# Fitting a helical minibinder to dihydrofolate reductase

A lone phenylalanine, carried on a helix, stands out in a site otherwise rich in acidic loops and aliphatic side chains. It belongs to our target, a dihydrofolate reductase from Bacillota.

The target sequence is MDRKVILYIAMSIDGFIARKNGDVDWLEGDGSDEKADMGYEDFYEDIDTVIMGRTTYEQILTFGEYPYKGSKGYVYTSKDTDNNEDVVFTKEKPEELIDRLKKNDGKNIWVVGGSLIIDEFIKKNLIDEYVISIIPTILGDGIPLFRGNDSQMEFKLDKHEMVNGIVLLYYSKRINNK

The 78-residue binder starts as RRRRRLRRRFRRMFRMLMRALREYRELKERGENPRRRRRLKRYVRAIMRRMRREFGDSGSGFFHFYFTFMIFMLESMD

Co-folded model of the target and the binder:
Amino acid sequence: MDRKVILYIAMSIDGFIARKNGDVDWLEGDGSDEKADMGYEDFYEDIDTVIMGRTTYEQILTFGEYPYKGSKGYVYTSKDTDNNEDVVFTKEKPEELIDRLKKNDGKNIWVVGGSLIIDEFIKKNLIDEYVISIIPTILGDGIPLFRGNDSQMEFKLDKHEMVNGIVLLYYSKRINNK
Amino acid sequence: RRRRRLRRRFRRMFRMLMRALREYRELKERGENPRRRRRLKRYVRAIMRRMRREFGDSGSGFFHFYFTFMIFMLESMD
């Protein structure tokens, strides 16, 4: 099965993933369905590899045990750091890492974050599927998901869900895009 | 009914977290009160650990959805 690089993320109606100061206090539905599970369990079941920045990795560890056991982890860092049982520390260019990972069979690859790693993967057109939750809020300003990419990209809508006023959009690249 | 109480508790703790982070950032931006900033940082981490313990093992997808994005928020604490 072809491995996909997936971005799983929320944004405001007007395209921001956080306020300028990093706050995500707005990350809430409209209250219409308080039972929503947001599809995370089904999403993560198809993941066997995660990619993140060093800051994200360090923040995750402040919460307890590493949460992505069962998946291979890649952590981007400029420091020479020994690998451990959970993650490989890497300086590889993202496109080289993805090329290498896609040569083998496996499940999908999740680009966890932070915002700088995500921006780099978007700019390099390395994301195969976008799972975007639209939060029913206009922020007016903030940290944009799409930061001025110079190339137009076209997608096929594979699936959509609506839970608690949040719309989950599952987009993949068009195979025959010209 | 049990999931409603769980979500109300989650939202309450989420608001506590947001207030603490907002104060931390205000103090950091002004270069003020390094001792309080350290206490706020520890408090934020303690709330996050408690939220993970209380909500992470429930099998509820809504917690994991919000937890993923709260990680982005914490990048600003350093």

That phenylalanine is the target's F63. Every structure and binding outcome here is computed, and none is measured. Mutations are always in the binder, and each variant is compared with the parent, the best design so far.

## The third helix and its neighbors

The starting design has no reliable pose, so S76 in its third helix and D78 at its tip have no known partners. Where does S76→D/D78→T stand against it? About level in predicted binding. D76 finds no stable contact and T78 only grazes target T55 and Q59, so neither is kept.

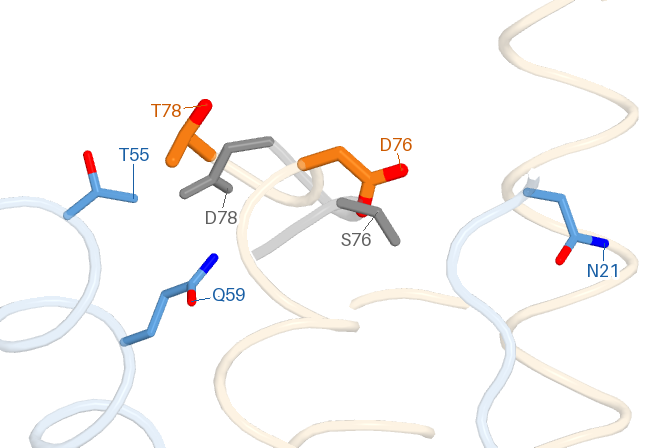
S76→D/D78→T near target N21, T55 and Q59, with old side chains in gray, new ones in orange and target residues in blue. Dashes in these pictures mark polar contacts in a single prediction; the text counts only contacts that most of the models share.

M18 in the first helix and F69 in the third likewise have no defined contacts. Is binding better after M18→H/F69→H? Yes, the prediction improves, and this becomes the parent. H18 lies against target V24 and D25, hydrogen bonding to the D25 backbone. H69 nestles among target I9, A10, I17, V24 and L27 and bonds to the A10 backbone. Histidine offers a flat ring with polar nitrogens, which may suit both spots, though the credit cannot be divided.

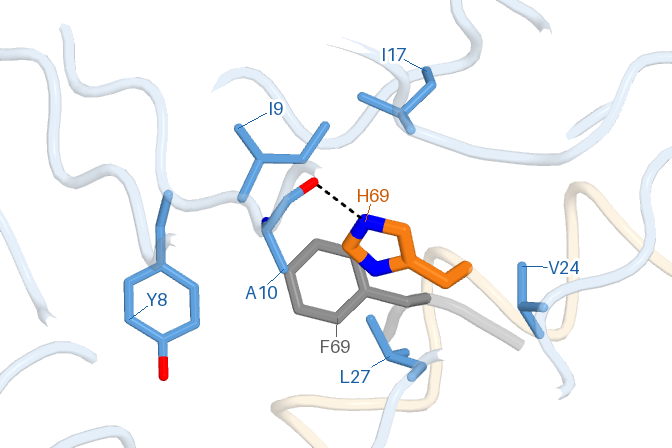
F69→H among target I9, A10, I17, V24 and L27.

Binder F14 rests on target V24, binder F67 on target I60, and H69 in its pocket. Is F14→L/F67→G/H69→R likely to reinforce the interaction? No, it is predicted to undermine it badly, and the model can no longer place the binder. Removing these rings while putting a charge into a largely nonpolar pocket plausibly costs too much.

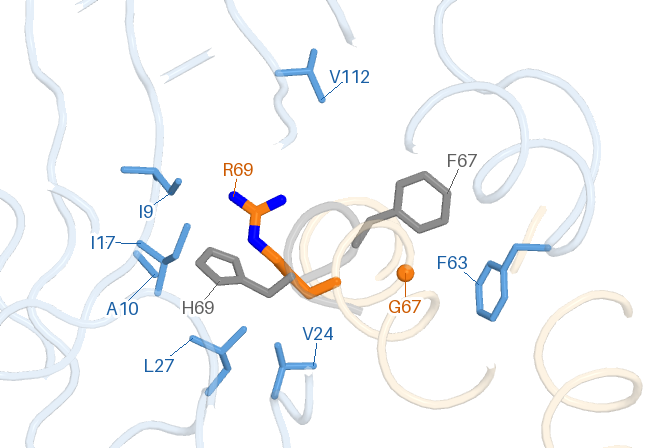
H69→R and F67→G with target I9, A10, L27 and F63.

## The N21–D25 loop and the F63 helix

Binder R25 bonds to the backbone of target N21 and forms a salt bridge with D23. In the second helix, R49 bonds to the target's T62 backbone and leans on F63. Does R25→Y/R49→Y improve recognition? No, predicted recognition worsens, with no dependable pose. Tyrosine probably cannot reproduce arginine's flexible reach to the backbone at one or both positions.

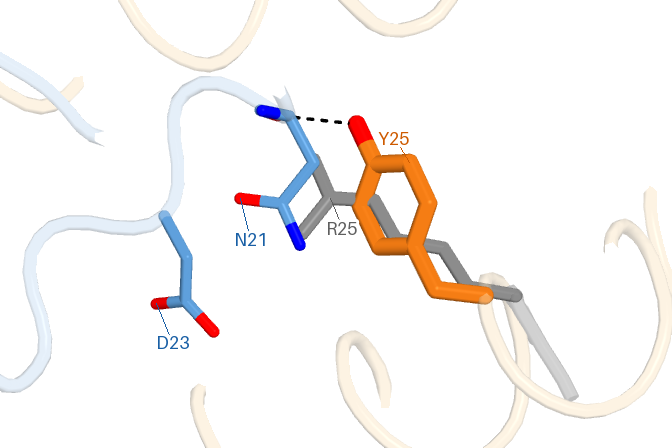
R25→Y beside target N21 and D23.

Binder L21 only brushes target D23, while L74 sits against target F63. Where does L21→F/L74→M stand? Ahead in the prediction, so both mutations carry forward. F21 spreads over target N21, G22 and D23, and M74 stays on F63. Binder H18 gains a hydrogen bond to target D23, though R25 loses its salt bridge there. A broad ring seems a good cover for this glycine-containing loop, but methionine may contribute too.

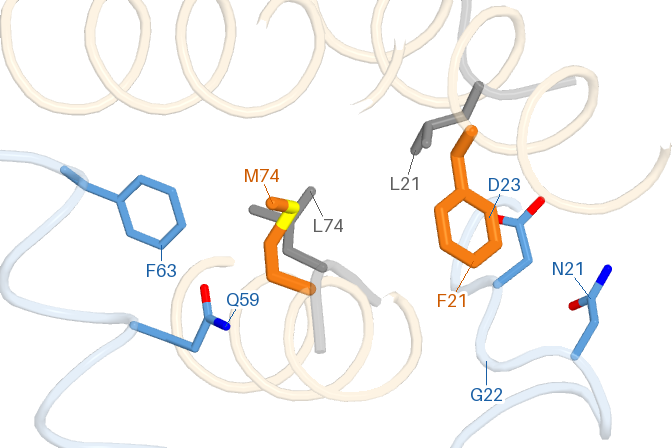
L21→F/L74→M with target N21, G22, D23 and F63.

Binder F14 now lies on target D25, and F67 spans target I60 and F63. Is binding better after F14→H/F67→I? No, it is predicted to be worse. H14 adds a bond to the D25 backbone, but I67 reaches only F63, and binder R7 and R11 lose polar links to target E34–A36. The new bond apparently fails to offset these losses.

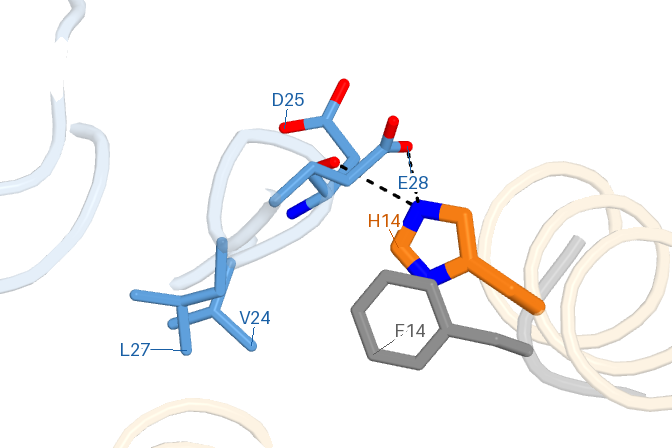
F14→H near target V24, D25 and E28.

Binder F21 covers target N21–D23, and its neighbor R22 pairs with target D25. Is F21→Q/R22→N likely to reinforce the interaction? No, the model expects a much weaker one and finds no convincing pose. The amides supply neither an aromatic face nor a positive charge, and either could matter on this acidic loop.

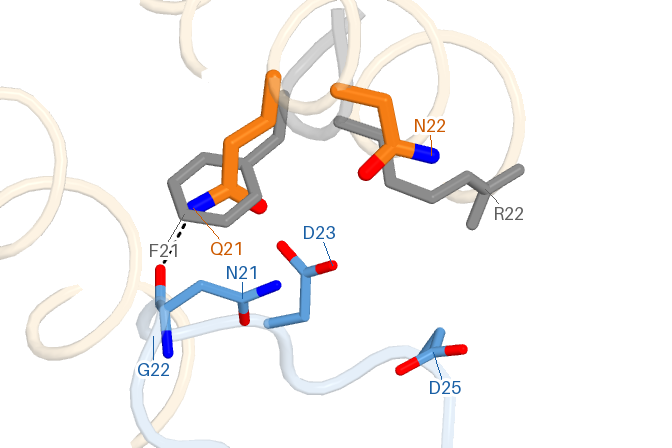
F21→Q/R22→N beside target N21, G22, D23 and D25.

Binder R45 skims target Q59, T62 and F63, while F62 in the third helix hardly reaches target D37. Does R45→Y/F62→W improve recognition? Yes, predicted recognition improves, giving a new parent. Y45 settles on target F63. W62 contacts target E28, M38 and I166, and its backbone bonds to that of A36. Larger rings may fill loosely occupied space, evidently enough to outweigh the links that binder R7 and R11 lose to target E34–A36.

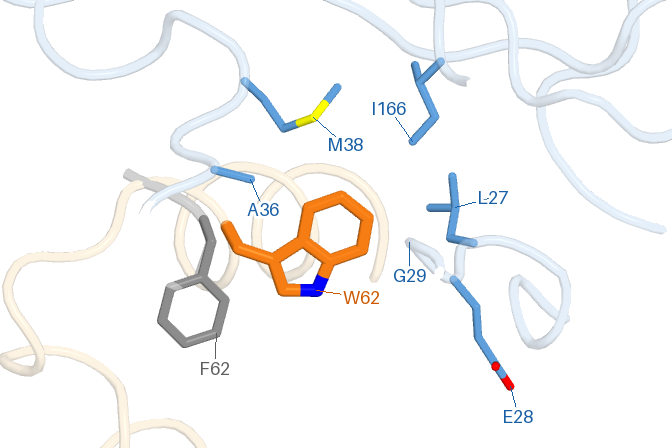
F62→W among target E28, A36, M38 and I166.

## The A10 pocket and its rim

Binder R3 only grazes target E34, whereas H69 contacts target I9, A10 and L27 and bonds to the A10 backbone. Where does R3→K/H69→W stand? Far behind the parent in predicted binding. K3 has no lasting contact. W69 touches the same pocket residues but loses the hydrogen bond, and binder M73 leaves target D23. Since R3 did little, the bulkier ring is the likelier cause.

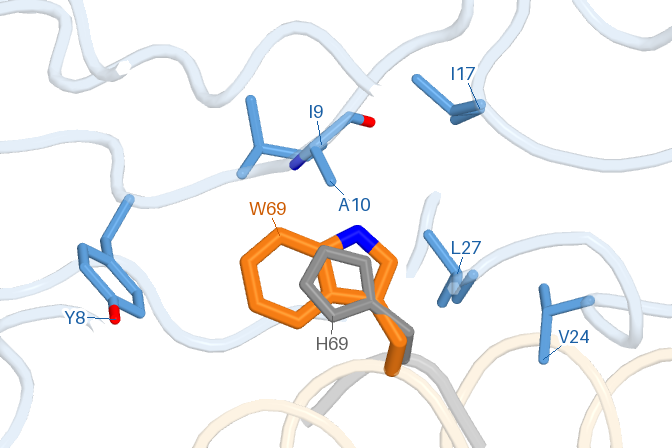
H69→W among target I9, A10 and L27.

Binder R25 still bonds to the target's N21 backbone, and F67 rests on target I60. Is binding better after R25→L/F67→H? No, it is predicted to be far worse. L25 touches N21 but has no side-chain donor, and H67 contacts target F63 instead of I60. Binder F72 also slips off target I118. Each mutation arguably puts the wrong polarity in its place.

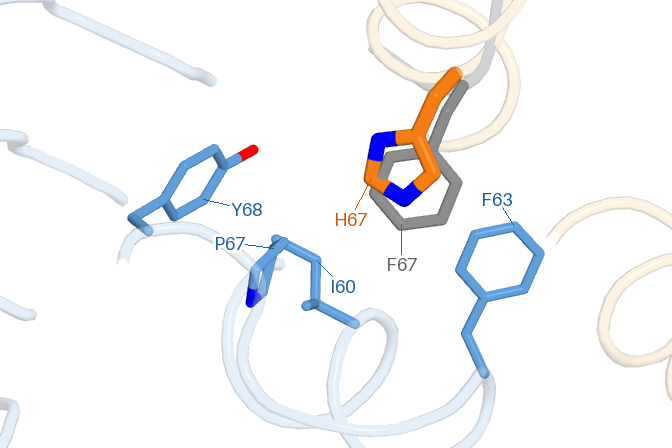
F67→H near target I60 and F63.

Binder F21 lies across target N21–D23, and Y45 against target F63. Is F21→V/Y45→F likely to reinforce the interaction? No, the prediction falls steeply. F45 keeps F63 and adds target T62, but V21 holds no steady contact, and binder H18 loses its bond to target D23. Valine's short reach looks more responsible than the missing hydroxyl.

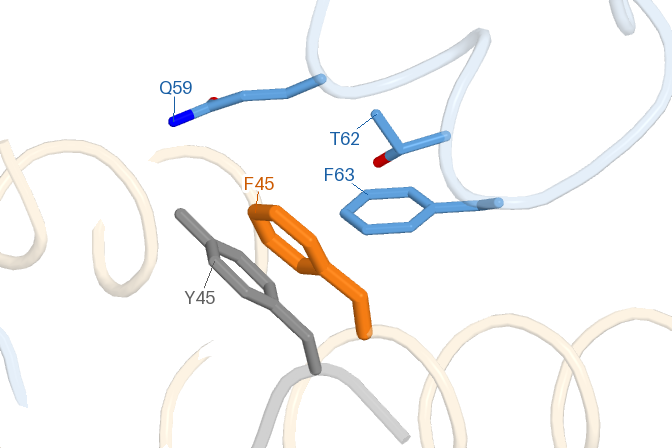
Y45→F beside target T62 and F63.

Binder H18 bonds to target D23 and lies on V24 and D25, while F72 touches target I9, I17, A18, S115 and I118. Does H18→M/F72→L improve recognition? No, modelled recognition is much poorer. M18 retains the packing without the hydrogen bond, and L72 reaches just target I17 and G114. Leucine may be too small to span this hollow.

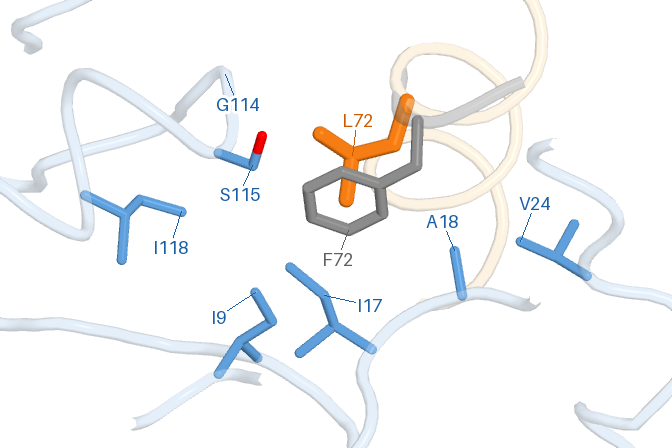
F72→L among target I9, I17, G114 and I118.

Binder R22 forms a salt bridge with target D25, and E29 is at the fringe of target N21. Where does R22→M/E29→R stand? Far behind by prediction, without a trustworthy pose. Both variants that remove R22 have lost the pose, suggesting that its charge helps and that an arginine farther along the helix is no substitute.

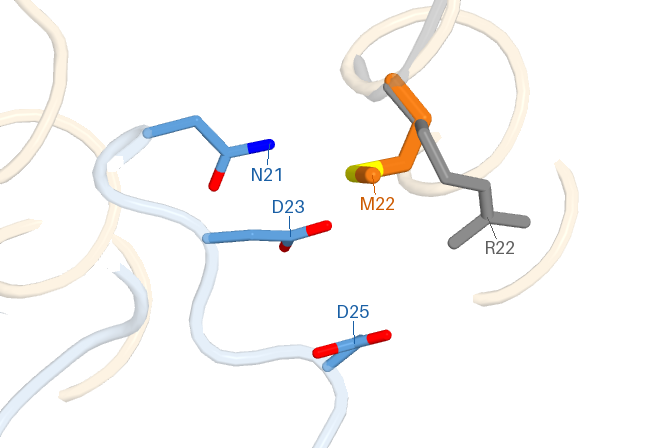
R22→M laid onto the parent's pose, near target N21, D23 and D25.

Binder H18 has its bond to target D23, and I71 presses on target T56. Is binding better after H18→M/I71→L? No, the model rates it worse. M18 again lacks the bond, and L71 shifts to target I60 and F63. The drop is smaller than with H18→M/F72→L, which suggests that leucine is more costly at binder position 72 than at 71.

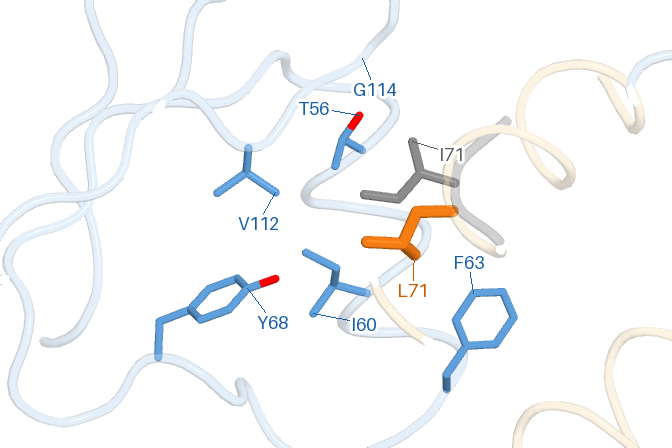
I71→L near target T56, I60 and F63.

## Around the binder's glycine-rich linker

Binder G61, in the loop before the third helix, lightly touches target A36, D37, Y40 and E41. F67 and I71 rest on target I60 and T56, respectively. Is G61→R/F67→Y/I71→L likely to reinforce the interaction? No, it is predicted to weaken it. R61 contacts target M38–Y40 and L168 and pairs with E161, Y67 moves to target F63, and L71 takes I60. Binder W62 and M74 lose backbone hydrogen bonds, so the third helix may sit less well despite the new salt bridge.

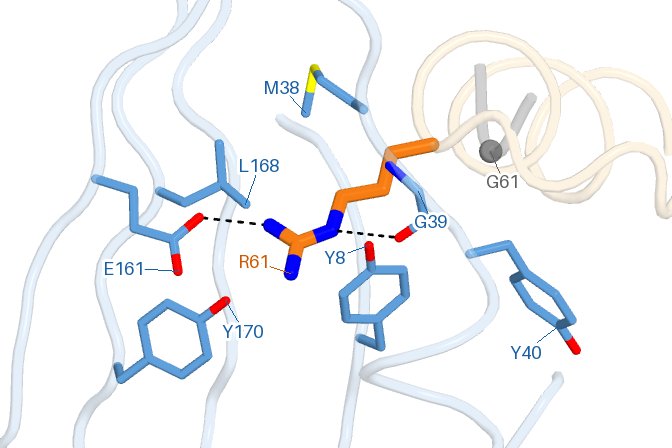
G61→R among target M38, Y40, E161 and L168.

Binder G59 just reaches target E41, and H69 retains its pocket and its bond to the target's A10 backbone. Does G59→Y/H69→M improve recognition? No, predicted recognition drops sharply and the pose becomes uncertain. Methionine could pack there but cannot donate that bond, and replacing glycine might also strain the linker.

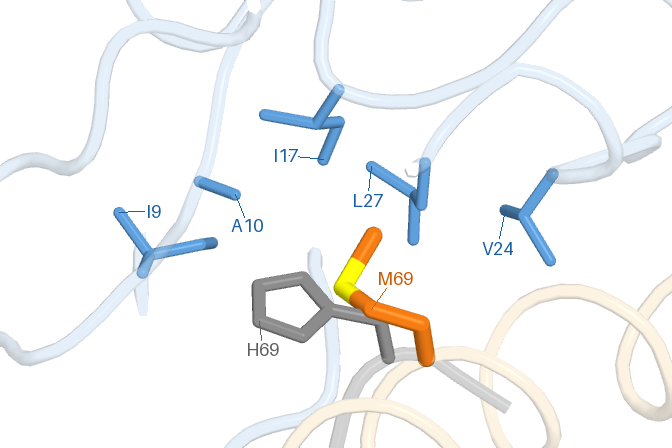
H69→M with target I9, A10, I17, V24 and L27.

Binder F21 covers target N21–D23, G61 skims the target near D37, and M73 lies on target D23 and V24 with a backbone bond to G22. Where does F21→Y/G61→R/M73→Q stand? Far behind in computed binding. R61 forms salt bridges with target D37 and E161, but Y21 scarcely meets G22. Q73 contacts target A18, G22 and V24 without the backbone bond. A looser hold on this loop probably outweighs the added charge pairs.

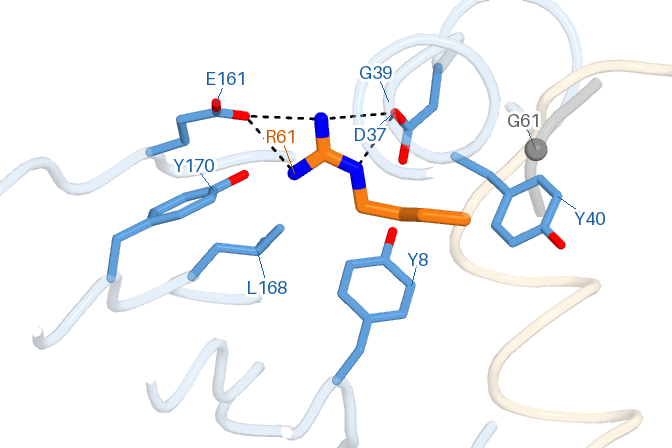
G61→R among target D37, Y40, E161 and L168.

Binder G56, in the second helix, and M70 have no stable target contacts, while S76 bonds to the target's N21 backbone. Is binding better after G56→I/M70→L/S76→T? Yes, the prediction improves and all three are kept. I56 meets target P67, L70 brushes V24, and T76 only grazes N21 and G22. Binder R7 regains a bond to the target's K35 backbone, while W62 loses its links to target A36, M38 and I166. The nonpolar contact with P67 may help, but these mixed changes do not fully explain the gain.

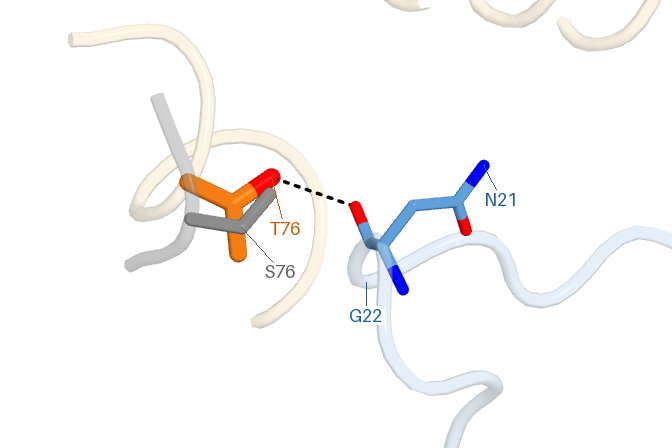
S76→T beside target N21 and G22.

## The whole interface

That variant is the best overall, with a confidently modelled interface and far better predicted binding than the start. It carries M18→H/L21→F/R45→Y/G56→I/F62→W/F69→H/M70→L/L74→M/S76→T.

Its sequence is RRRRRLRRRFRRMFRMLHRAFREYRELKERGENPRRRRRLKRYVYAIMRRMRREFIDSGSGWFHFYFTHLIFMMETMD

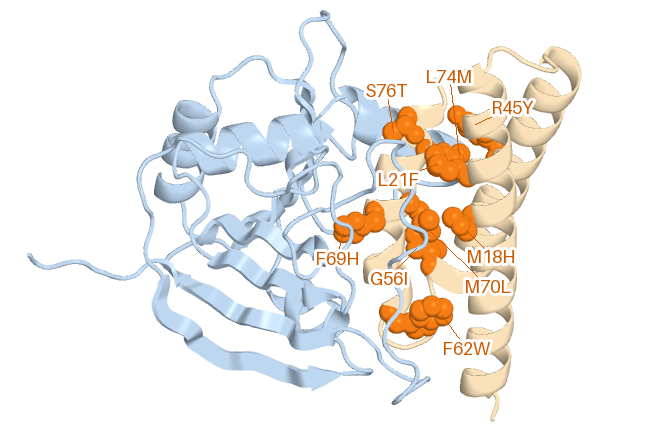
The final complex, with the target in pale blue, the binder in pale orange and side chains that differ from the start as orange spheres.

So what does this target want? Mutations always came in groups, so the preferences at single positions are inferences. In the pocket by target I9, A10 and L27, the predictions favor histidine at binder position 69, a compact ring that also bonds to the backbone. Around it they favor nonpolar bulk: binder F67 on target I60, I71 on T56 and F72 toward I118.

Along the target's N21–D25 loop, they favor binder H18 as a hydrogen bond partner, F21 as a flat cover, M73 for packing, and arginines at 22 and 25, although R22 has no steady contact in the final model. Target F63 is cradled by binder Y45, M48 and M74, with R49 and R52 bonding to the nearby backbone. Binder I56 adds contact with target P67, and R7 and R11 hold the target's E34–A36 stretch.

The predictions argue against replacing H69 with arginine, tryptophan or methionine, against trading away F21, F67 or F72, even for a similar ring where that was tried, and against chasing outlying salt bridges with an arginine at binder position 61.